Engineer: The binder, a nanobody, covers a patch of helices, strands and loops on a bacterial polymerase nucleotidyl transferase domain-containing protein.

The target sequence is: MKTTQTLILEYLSDKKSEFGQKYYINKFGLFGSFARNEQTKNSDIDIIYILEKGKKITYFELFELEKILEKRFNRKIELINFKYLNPIIKYKSLKDIIYV

The starting nanobody is: QVQLQESGGGLVQAGGSLRLSCAASGRTLSIIQMGWFRQAPGKEREFVATIIWNDGSTYYTDSVKGRFTISRDNAKNTVYLQMNSLKPDDTAVYYCAAARNVPGDDGDQRDYAYWGQGTQVTVSS

Predicted complex (target, then binder):
């Protein structure tokens, strides 16, 4: 089955509670070409995350989550901390983010 | 992944200046903080300076405060370390590092996922 915006959003929505508890992620959002429906067969999946207030996620936890998502979608995943995203890109992309 | 490439190292007389650069390439949207560490022969690697990507907040180890300045160019995904009033004690291999998790203000190297190969800085008396 071809990876689509809908399949990504459904999976993240289904896993929100599990990933939220394990990784302290309060919110996920789809970002980049998949959020704009401009993806190609070689496009990476860009996912923003927002942590629970006062919580941290480690390098190894991010790596683990990336590998879970890469295995599910057979594509490279970029997990992006929304709080620290480059402000130029953040300003331009706010209207395109699809939250689950 | 992220690749980091340092440049600008070299030999300089005490009191002189050098400017180090570190360019990040690859999947750089996930980078939230970049910094510099250094390692003198026979010593542990130590924190020098770091900059938080989104707001430009900086932190320095005490021995370089007032002499070194870290800065960034968000458009080029590049950080710079301007090193002034150099002393022989500043002689070391300088490493660029990048973090993708929550930033630390004390420059804990365990927070940094990506590292450059290093550039030698030698300060002669």
């Amino acid at each position: 089955m071809k990876t689509t915006q809908t399949l990504i959003l459904e999976y993240l929505s289904d896993k929100k509670s599990e990933f939220g508890q394990k990784y302290y992620i309060n919110k996920f959002g789809l970002f980049g070409s998949f959020a704009r429906n401009e993806q190609t067969k070689n496009s990476d999946i860009d996912i923003i995350y927002i942590l629970e207030k006062g919580k941290k996620i480690t390098y190894f936890e991010l790596f683990e989550l990336e590998k879970i998502l890469e295995k599910r979608f057979n594509r490279k995943i970029e997990l992006i901390n929304f709080k620290y995203l480059n402000p130029i890109i953040k300003y331009k992309s706010l209207k395109d983010i699809i939250y689950v | 992944q992220v690749q980091l490439q340092e440049s600008g190292g070299g030999l300089v007389q005490a009191g002189g200046s050098l400017r180090l650069s570190c360019a990040a390439s690859g999947r750089t949207l996930s980078i939230i903080q970049m910094g510099w560490f250094r390692q003198a022969p026979g010593k542990e690697r130590e924190f020098v300076a770091t900059i938080i990507w989104n707001d430009g907040s900086t932190y320095y180890t005490d021995s370089v405060k007032g002499r070194f300045t870290i800065s960034r160019d968000n458009a080029k995904n590049t950080v710079y370390l301007q090193m002034n009033s150099l002393k022989p004690d500043d002689t070391a291999v300088y490493y660029c590092a990048a973090a993708r998790n929550v930033p630390g203000d004390d420059g804990d190297q365990r927070d940094y996922a990506y590292w450059g190969q290093g550039t030698q800085v030698t300060v002669s008396s």

What are we judging by?

Analyst: Structures and outcomes are computed, not measured, with each effect reflecting how a prediction model rates the interface. Numbering is sequential along each chain, rather than an antibody scheme.

Engineer: The first candidate combines P103->S and A113->D in CDR3. The proline rests on the target's Y84, and the alanine on its Y59.

Analyst: It ranks lower than the start, with no reliable pose. Either replacement could be responsible, since both put a polar group where a nonpolar one meets a tyrosine.

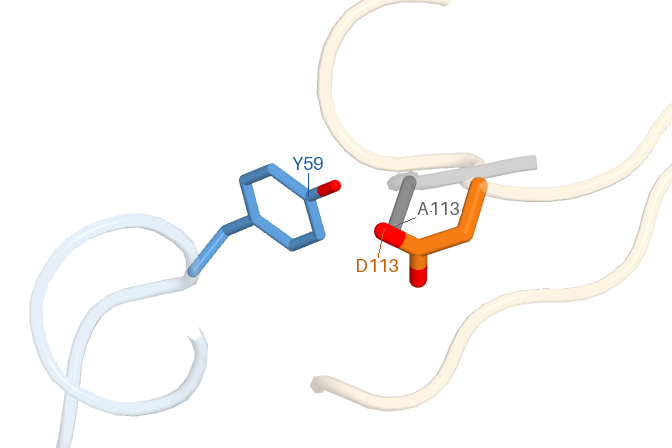
A113->D beside the target's Y59, with the old side chain gray, the new one orange and target residues blue. Each close-up shows one of several predicted models, with close polar atoms joined by dashes; the discussion ignores those that don't recur across predictions.

Engineer: What about N101->V in CDR3? The asparagine only grazes the target's I57, T58, Y59 and L62.

Analyst: That is predicted to be helpful and becomes the current lead. Valine settles against those same residues, probably because this largely nonpolar patch suits it better than an amide. Nearby, the binder's R100 shifts from the target's Y59 to L62.

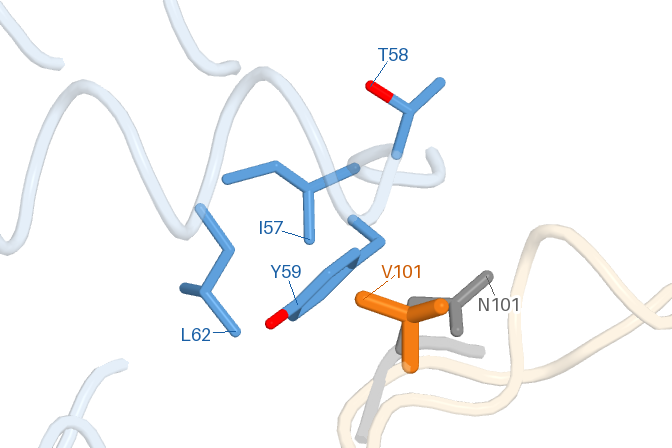
N101->V with the target's I57, T58, Y59 and L62.

Engineer: R100 now lies against L62 and forms a salt bridge with the target's E66. What does R100->S do?

Analyst: It is predicted to bind far worse, and its placement is uncertain. Serine likely lacks the reach and charge for either contact.

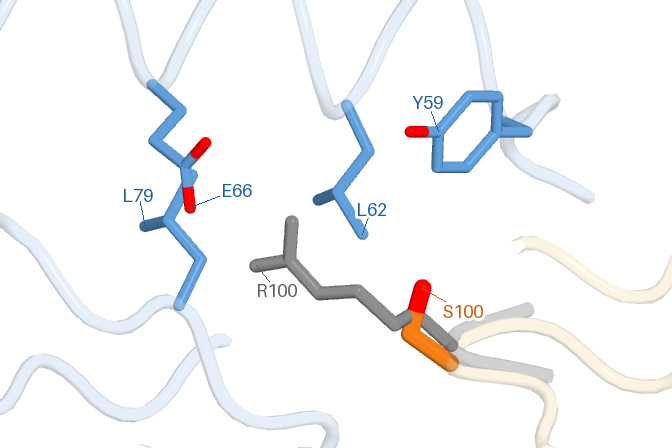
R100->S with the target's Y59, L62, E66 and L79.

Engineer: And A113->E, replacing the alanine against the target's Y59?

Analyst: This ranks higher and is carried forward. Glutamate keeps the packing and adds a hydrogen bond to Y59, plausibly because it is long enough to do both.

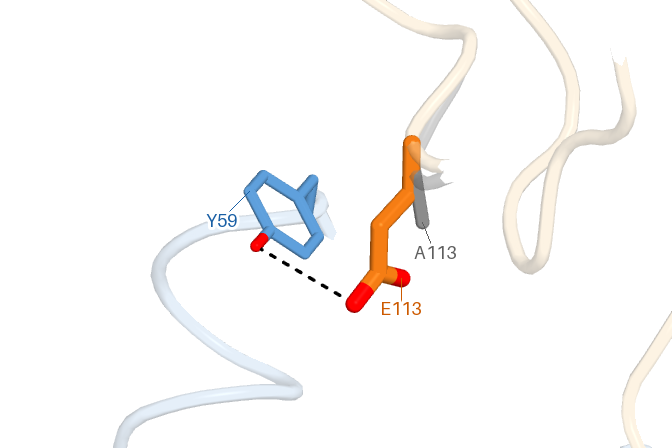
A113->E beside the target's Y59.

Engineer: Next come I31->E and I32->D in CDR1, with R100->E. I31 brushes the target's Y84, I32 sits against N81 and Y84, and R100 holds L62 and E66.

Analyst: Together they are predicted to be very harmful, leaving no dependable pose. Repulsion from E66 and lost nonpolar contact are both plausible, but their effects can't be separated.

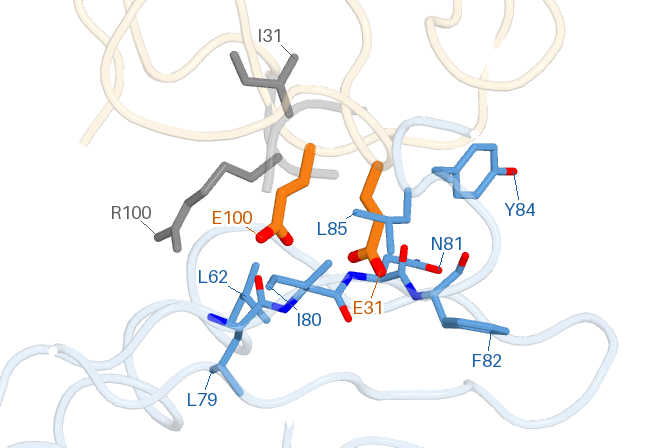
R100->E and I31->E, laid onto the earlier pose, near target residues including L62, N81 and Y84.

Engineer: How about W53->L and N54->S in CDR2, plus V101->P? W53 touches the target's N86, N54 touches Y84 and hydrogen-bonds to the K83 backbone, and V101 contacts I57 and Y59.

Analyst: The candidate ranks far lower, without a trustworthy pose. Proline may distort CDR3, though this combination alone cannot single it out.

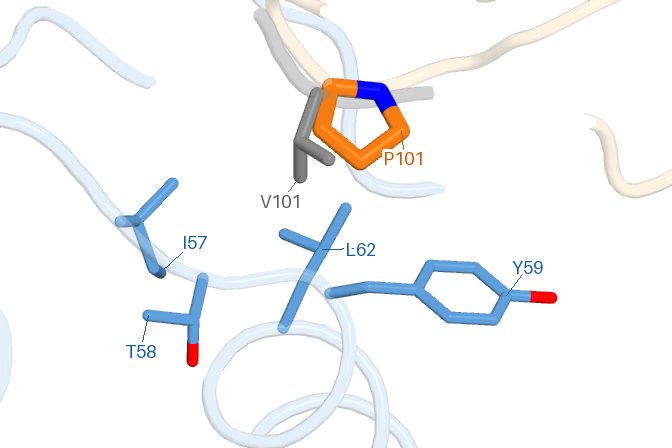
V101->P with the target's I57, T58, Y59 and L62.

Engineer: The binder's S57, in CDR2, makes no lasting target contact. What of S57->T?

Analyst: It is predicted to be harmless, without any gain. Threonine also stays clear of the target, and the current lead stands.

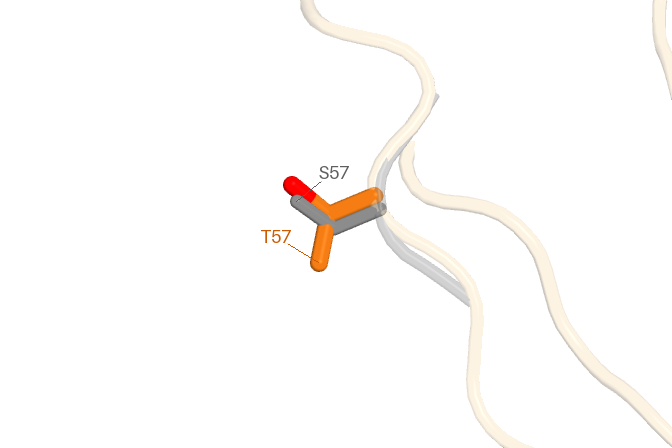
S57->T, with no target residue close enough to draw.

Engineer: Suppose we pair N54->S with G104->S. N54 contacts the target's K83 and Y84, while G104 in CDR3 has no stable partner.

Analyst: That ranks about level and is not kept. S54 still meets Y84 and S104 stays free. The K83 hydrogen bond goes, as do the binder's contacts with L85 and N86, so these appear dispensable.

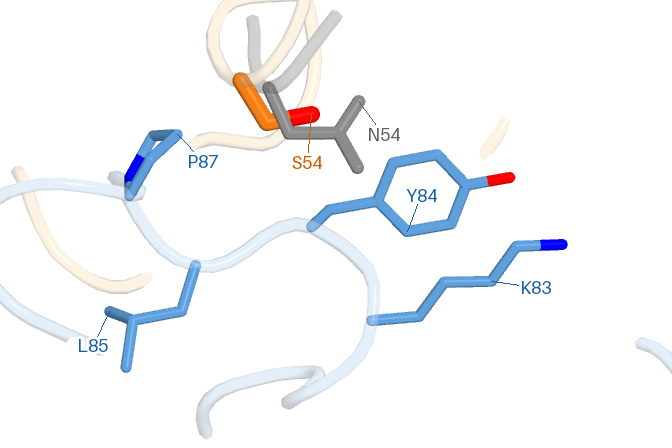
N54->S with the target's K83, Y84, L85 and P87.

Engineer: Now take W53->L, N54->S and G104->S together, which also replaces the tryptophan on the target's N86.

Analyst: This is predicted to bind better, and all three enter the current lead. Only W53->L distinguishes it from the previous candidate, so leucine appears to help in this setting. The contacts don't explain why: L53 has no consistent partner, and E113 loses its hydrogen bond to the target's Y59. The result also points to V101->P as the likely problem in the earlier combination.

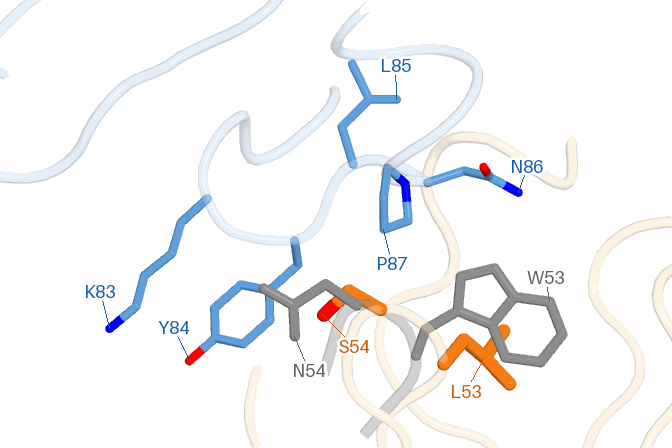
N54->S and W53->L with the target's K83, Y84, L85, N86 and P87.

Engineer: R110 in CDR3 just skims the target's Y59. Does R110->K matter?

Analyst: The ranking is essentially unchanged, so arginine stays. Lysine makes no lasting contact, suggesting a peripheral position, although the binder's R27 rearranges to pair with the target's E66.

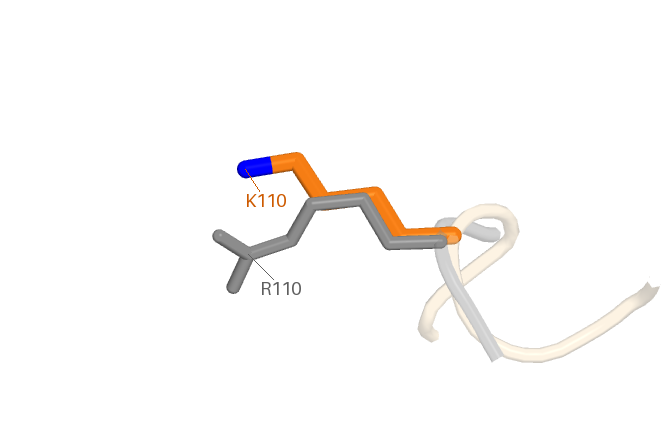
R110->K, with no target residue near enough to show.

Engineer: What about R100->I, at the arginine contacting the target's L62 and E66?

Analyst: It is predicted to bind much worse, with no convincing pose. Since neither serine nor isoleucine substitutes, the site probably needs length and positive charge, which nonpolar bulk cannot supply.

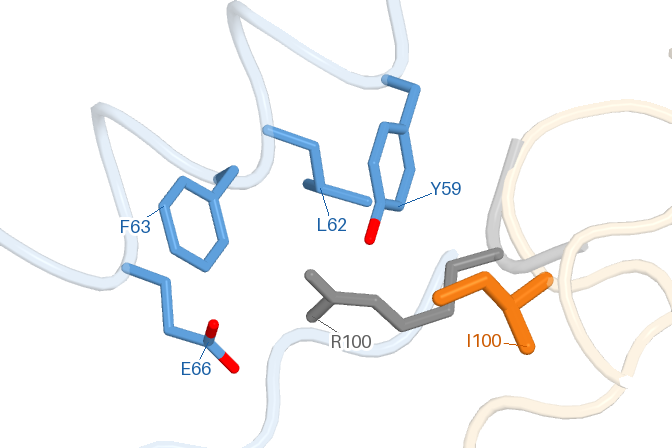
R100->I with the target's Y59, L62, F63 and E66.

Engineer: Then there are S30->H in CDR1 and I52->F in CDR2. S30 lies against the target's E78 and makes a backbone hydrogen bond to it, while I52 rests on Y84.

Analyst: The pair ranks far lower. H30 hydrogen-bonds to E78 but loses the backbone bond and packing, and F52 still touches Y84. Either larger ring may crowd the interface.

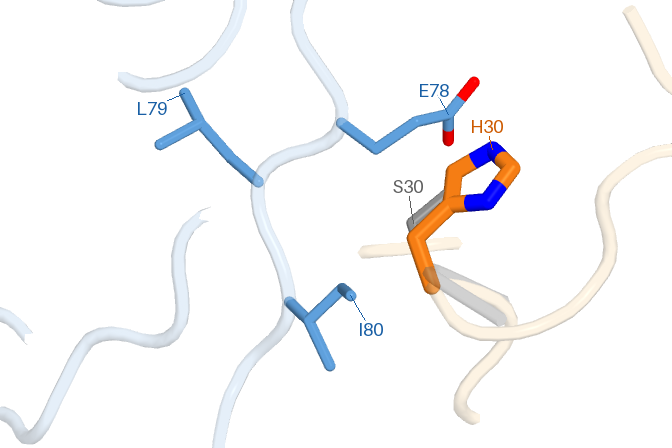
S30->H with the target's E78, L79 and I80.

Engineer: And Q33->A in CDR1 with D106->N in CDR3? Neither original residue steadily touches the target.

Analyst: They are predicted to be helpful together, and both join the current lead. Neither new residue engages the target, so contacts offer no explanation, and neither earns individual credit.

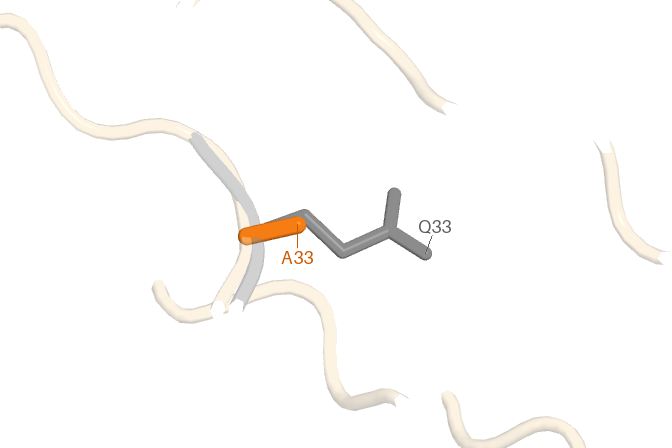
Q33->A, with no target residue within drawing range.

Engineer: How does R110->W fare, at the arginine skimming the target's Y59?

Analyst: It is predicted to be neutral and is left out. Tryptophan also only grazes Y59, again suggesting a peripheral site. The binder's R27 swaps its salt bridge from the target's D44 to E66.

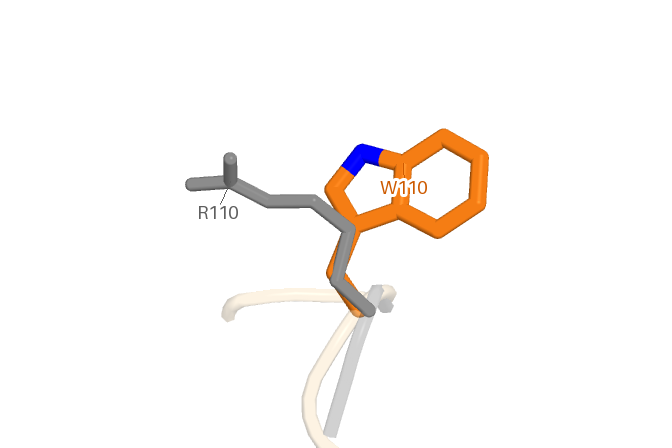
R110->W, with no target residue close enough to appear.

Engineer: Consider S30->G with V101->A. S30 packs and hydrogen-bonds with the target's E78, and V101 covers I57, T58, Y59 and L62.

Analyst: This is predicted to bind worse. G30 keeps only the backbone bond, A101 loses I57 and L62, and R100 also leaves L62. Trimming either side chain could account for it.

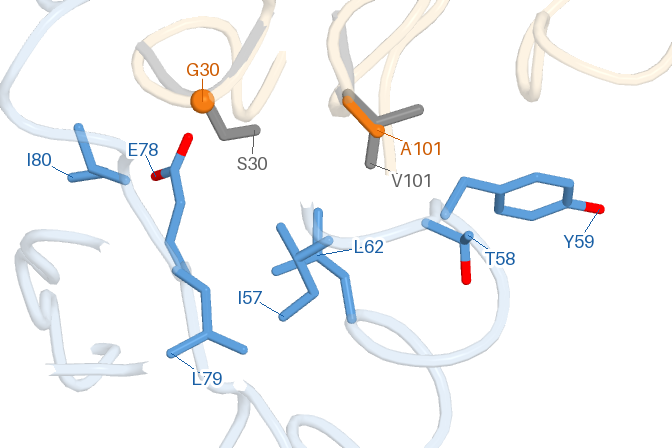
V101->A and S30->G with target residues including I57, Y59, L62 and E78.

Engineer: What if V101->A, on that same patch, accompanies R27->Y in CDR1? R27 forms a salt bridge with the target's D44, hydrogen-bonds to the I77 backbone and lies against E78.

Analyst: That ranks lower. Y27 hydrogen-bonds to D46 and touches E78, but the salt bridge goes, along with the bonds from the binder's L29 and S30 to E78. A101 retains only Y59. Both alanine candidates fall behind, which suggests valine's bulk matters, though neither isolates it.

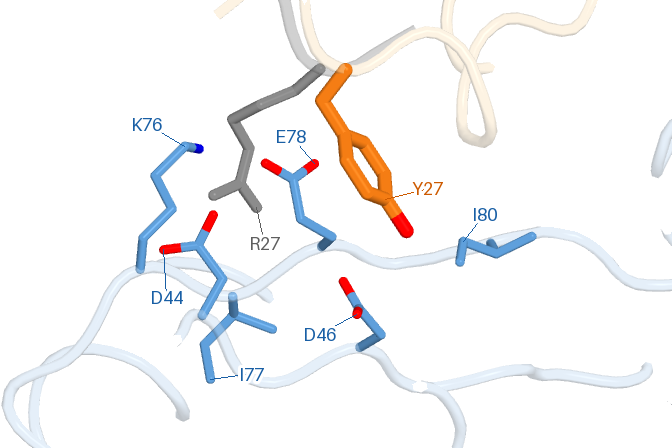
R27->Y with target residues including D44, D46, I77 and E78.

Engineer: And T28->N in CDR1, where threonine brushes the target's E78?

Analyst: It ranks about the same and is not adopted. Asparagine finds no lasting partner, while R27 gains salt bridges to the target's D46 and E78, apparently without net benefit.

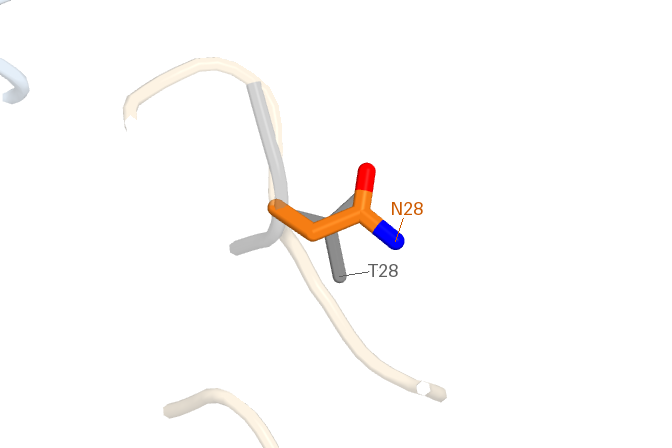
T28->N, with no target residue near enough to draw.

Engineer: Which design comes out best overall?

Analyst: The one carrying Q33->A, W53->L, N54->S, N101->V, G104->S, D106->N and A113->E. It is predicted to bind far better than the start, with a confidently modelled interface.

Its sequence is: QVQLQESGGGLVQAGGSLRLSCAASGRTLSIIAMGWFRQAPGKEREFVATIILSDGSTYYTDSVKGRFTISRDNAKNTVYLQMNSLKPDDTAVYYCAAARVVPSDNGDQRDYEYWGQGTQVTVSS

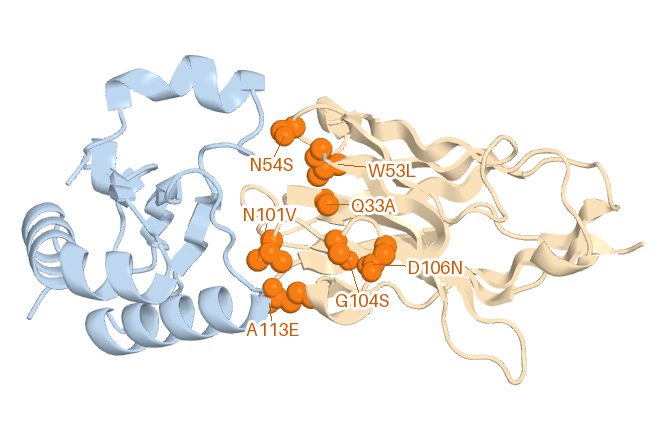
The final complex, with the target pale blue, the binder pale orange and side chains changed from the start as orange spheres.

Engineer: So what does this target want from a binder?

Analyst: The predictions favor arginine at binder position 100, reaching the target's L62 and E66, and a compact branched nonpolar residue at 101, covering I57, T58, Y59 and L62. Glutamate at 113 suits Y59, though its hydrogen bond comes and goes.

In CDR1, they favor keeping R27 among the target's acidic residues, with L29 and a small S30 hydrogen-bonded to E78 and L29 against I80 and I89. The target's Y84 is surrounded by the binder's I32, I52, S54 and V102. Leucine is preferred to tryptophan at 53 alongside S54 and S104, while binder positions 28, 57 and 110 tolerate the replacements tried.

Above all, the predictions argue against losing R100. With less certainty, because these changes come in combinations, they also disfavor proline or alanine at 101, tyrosine at 27, glycine at 30, rings at 30 and 52, acids at 31 and 32, and S103 paired with D113.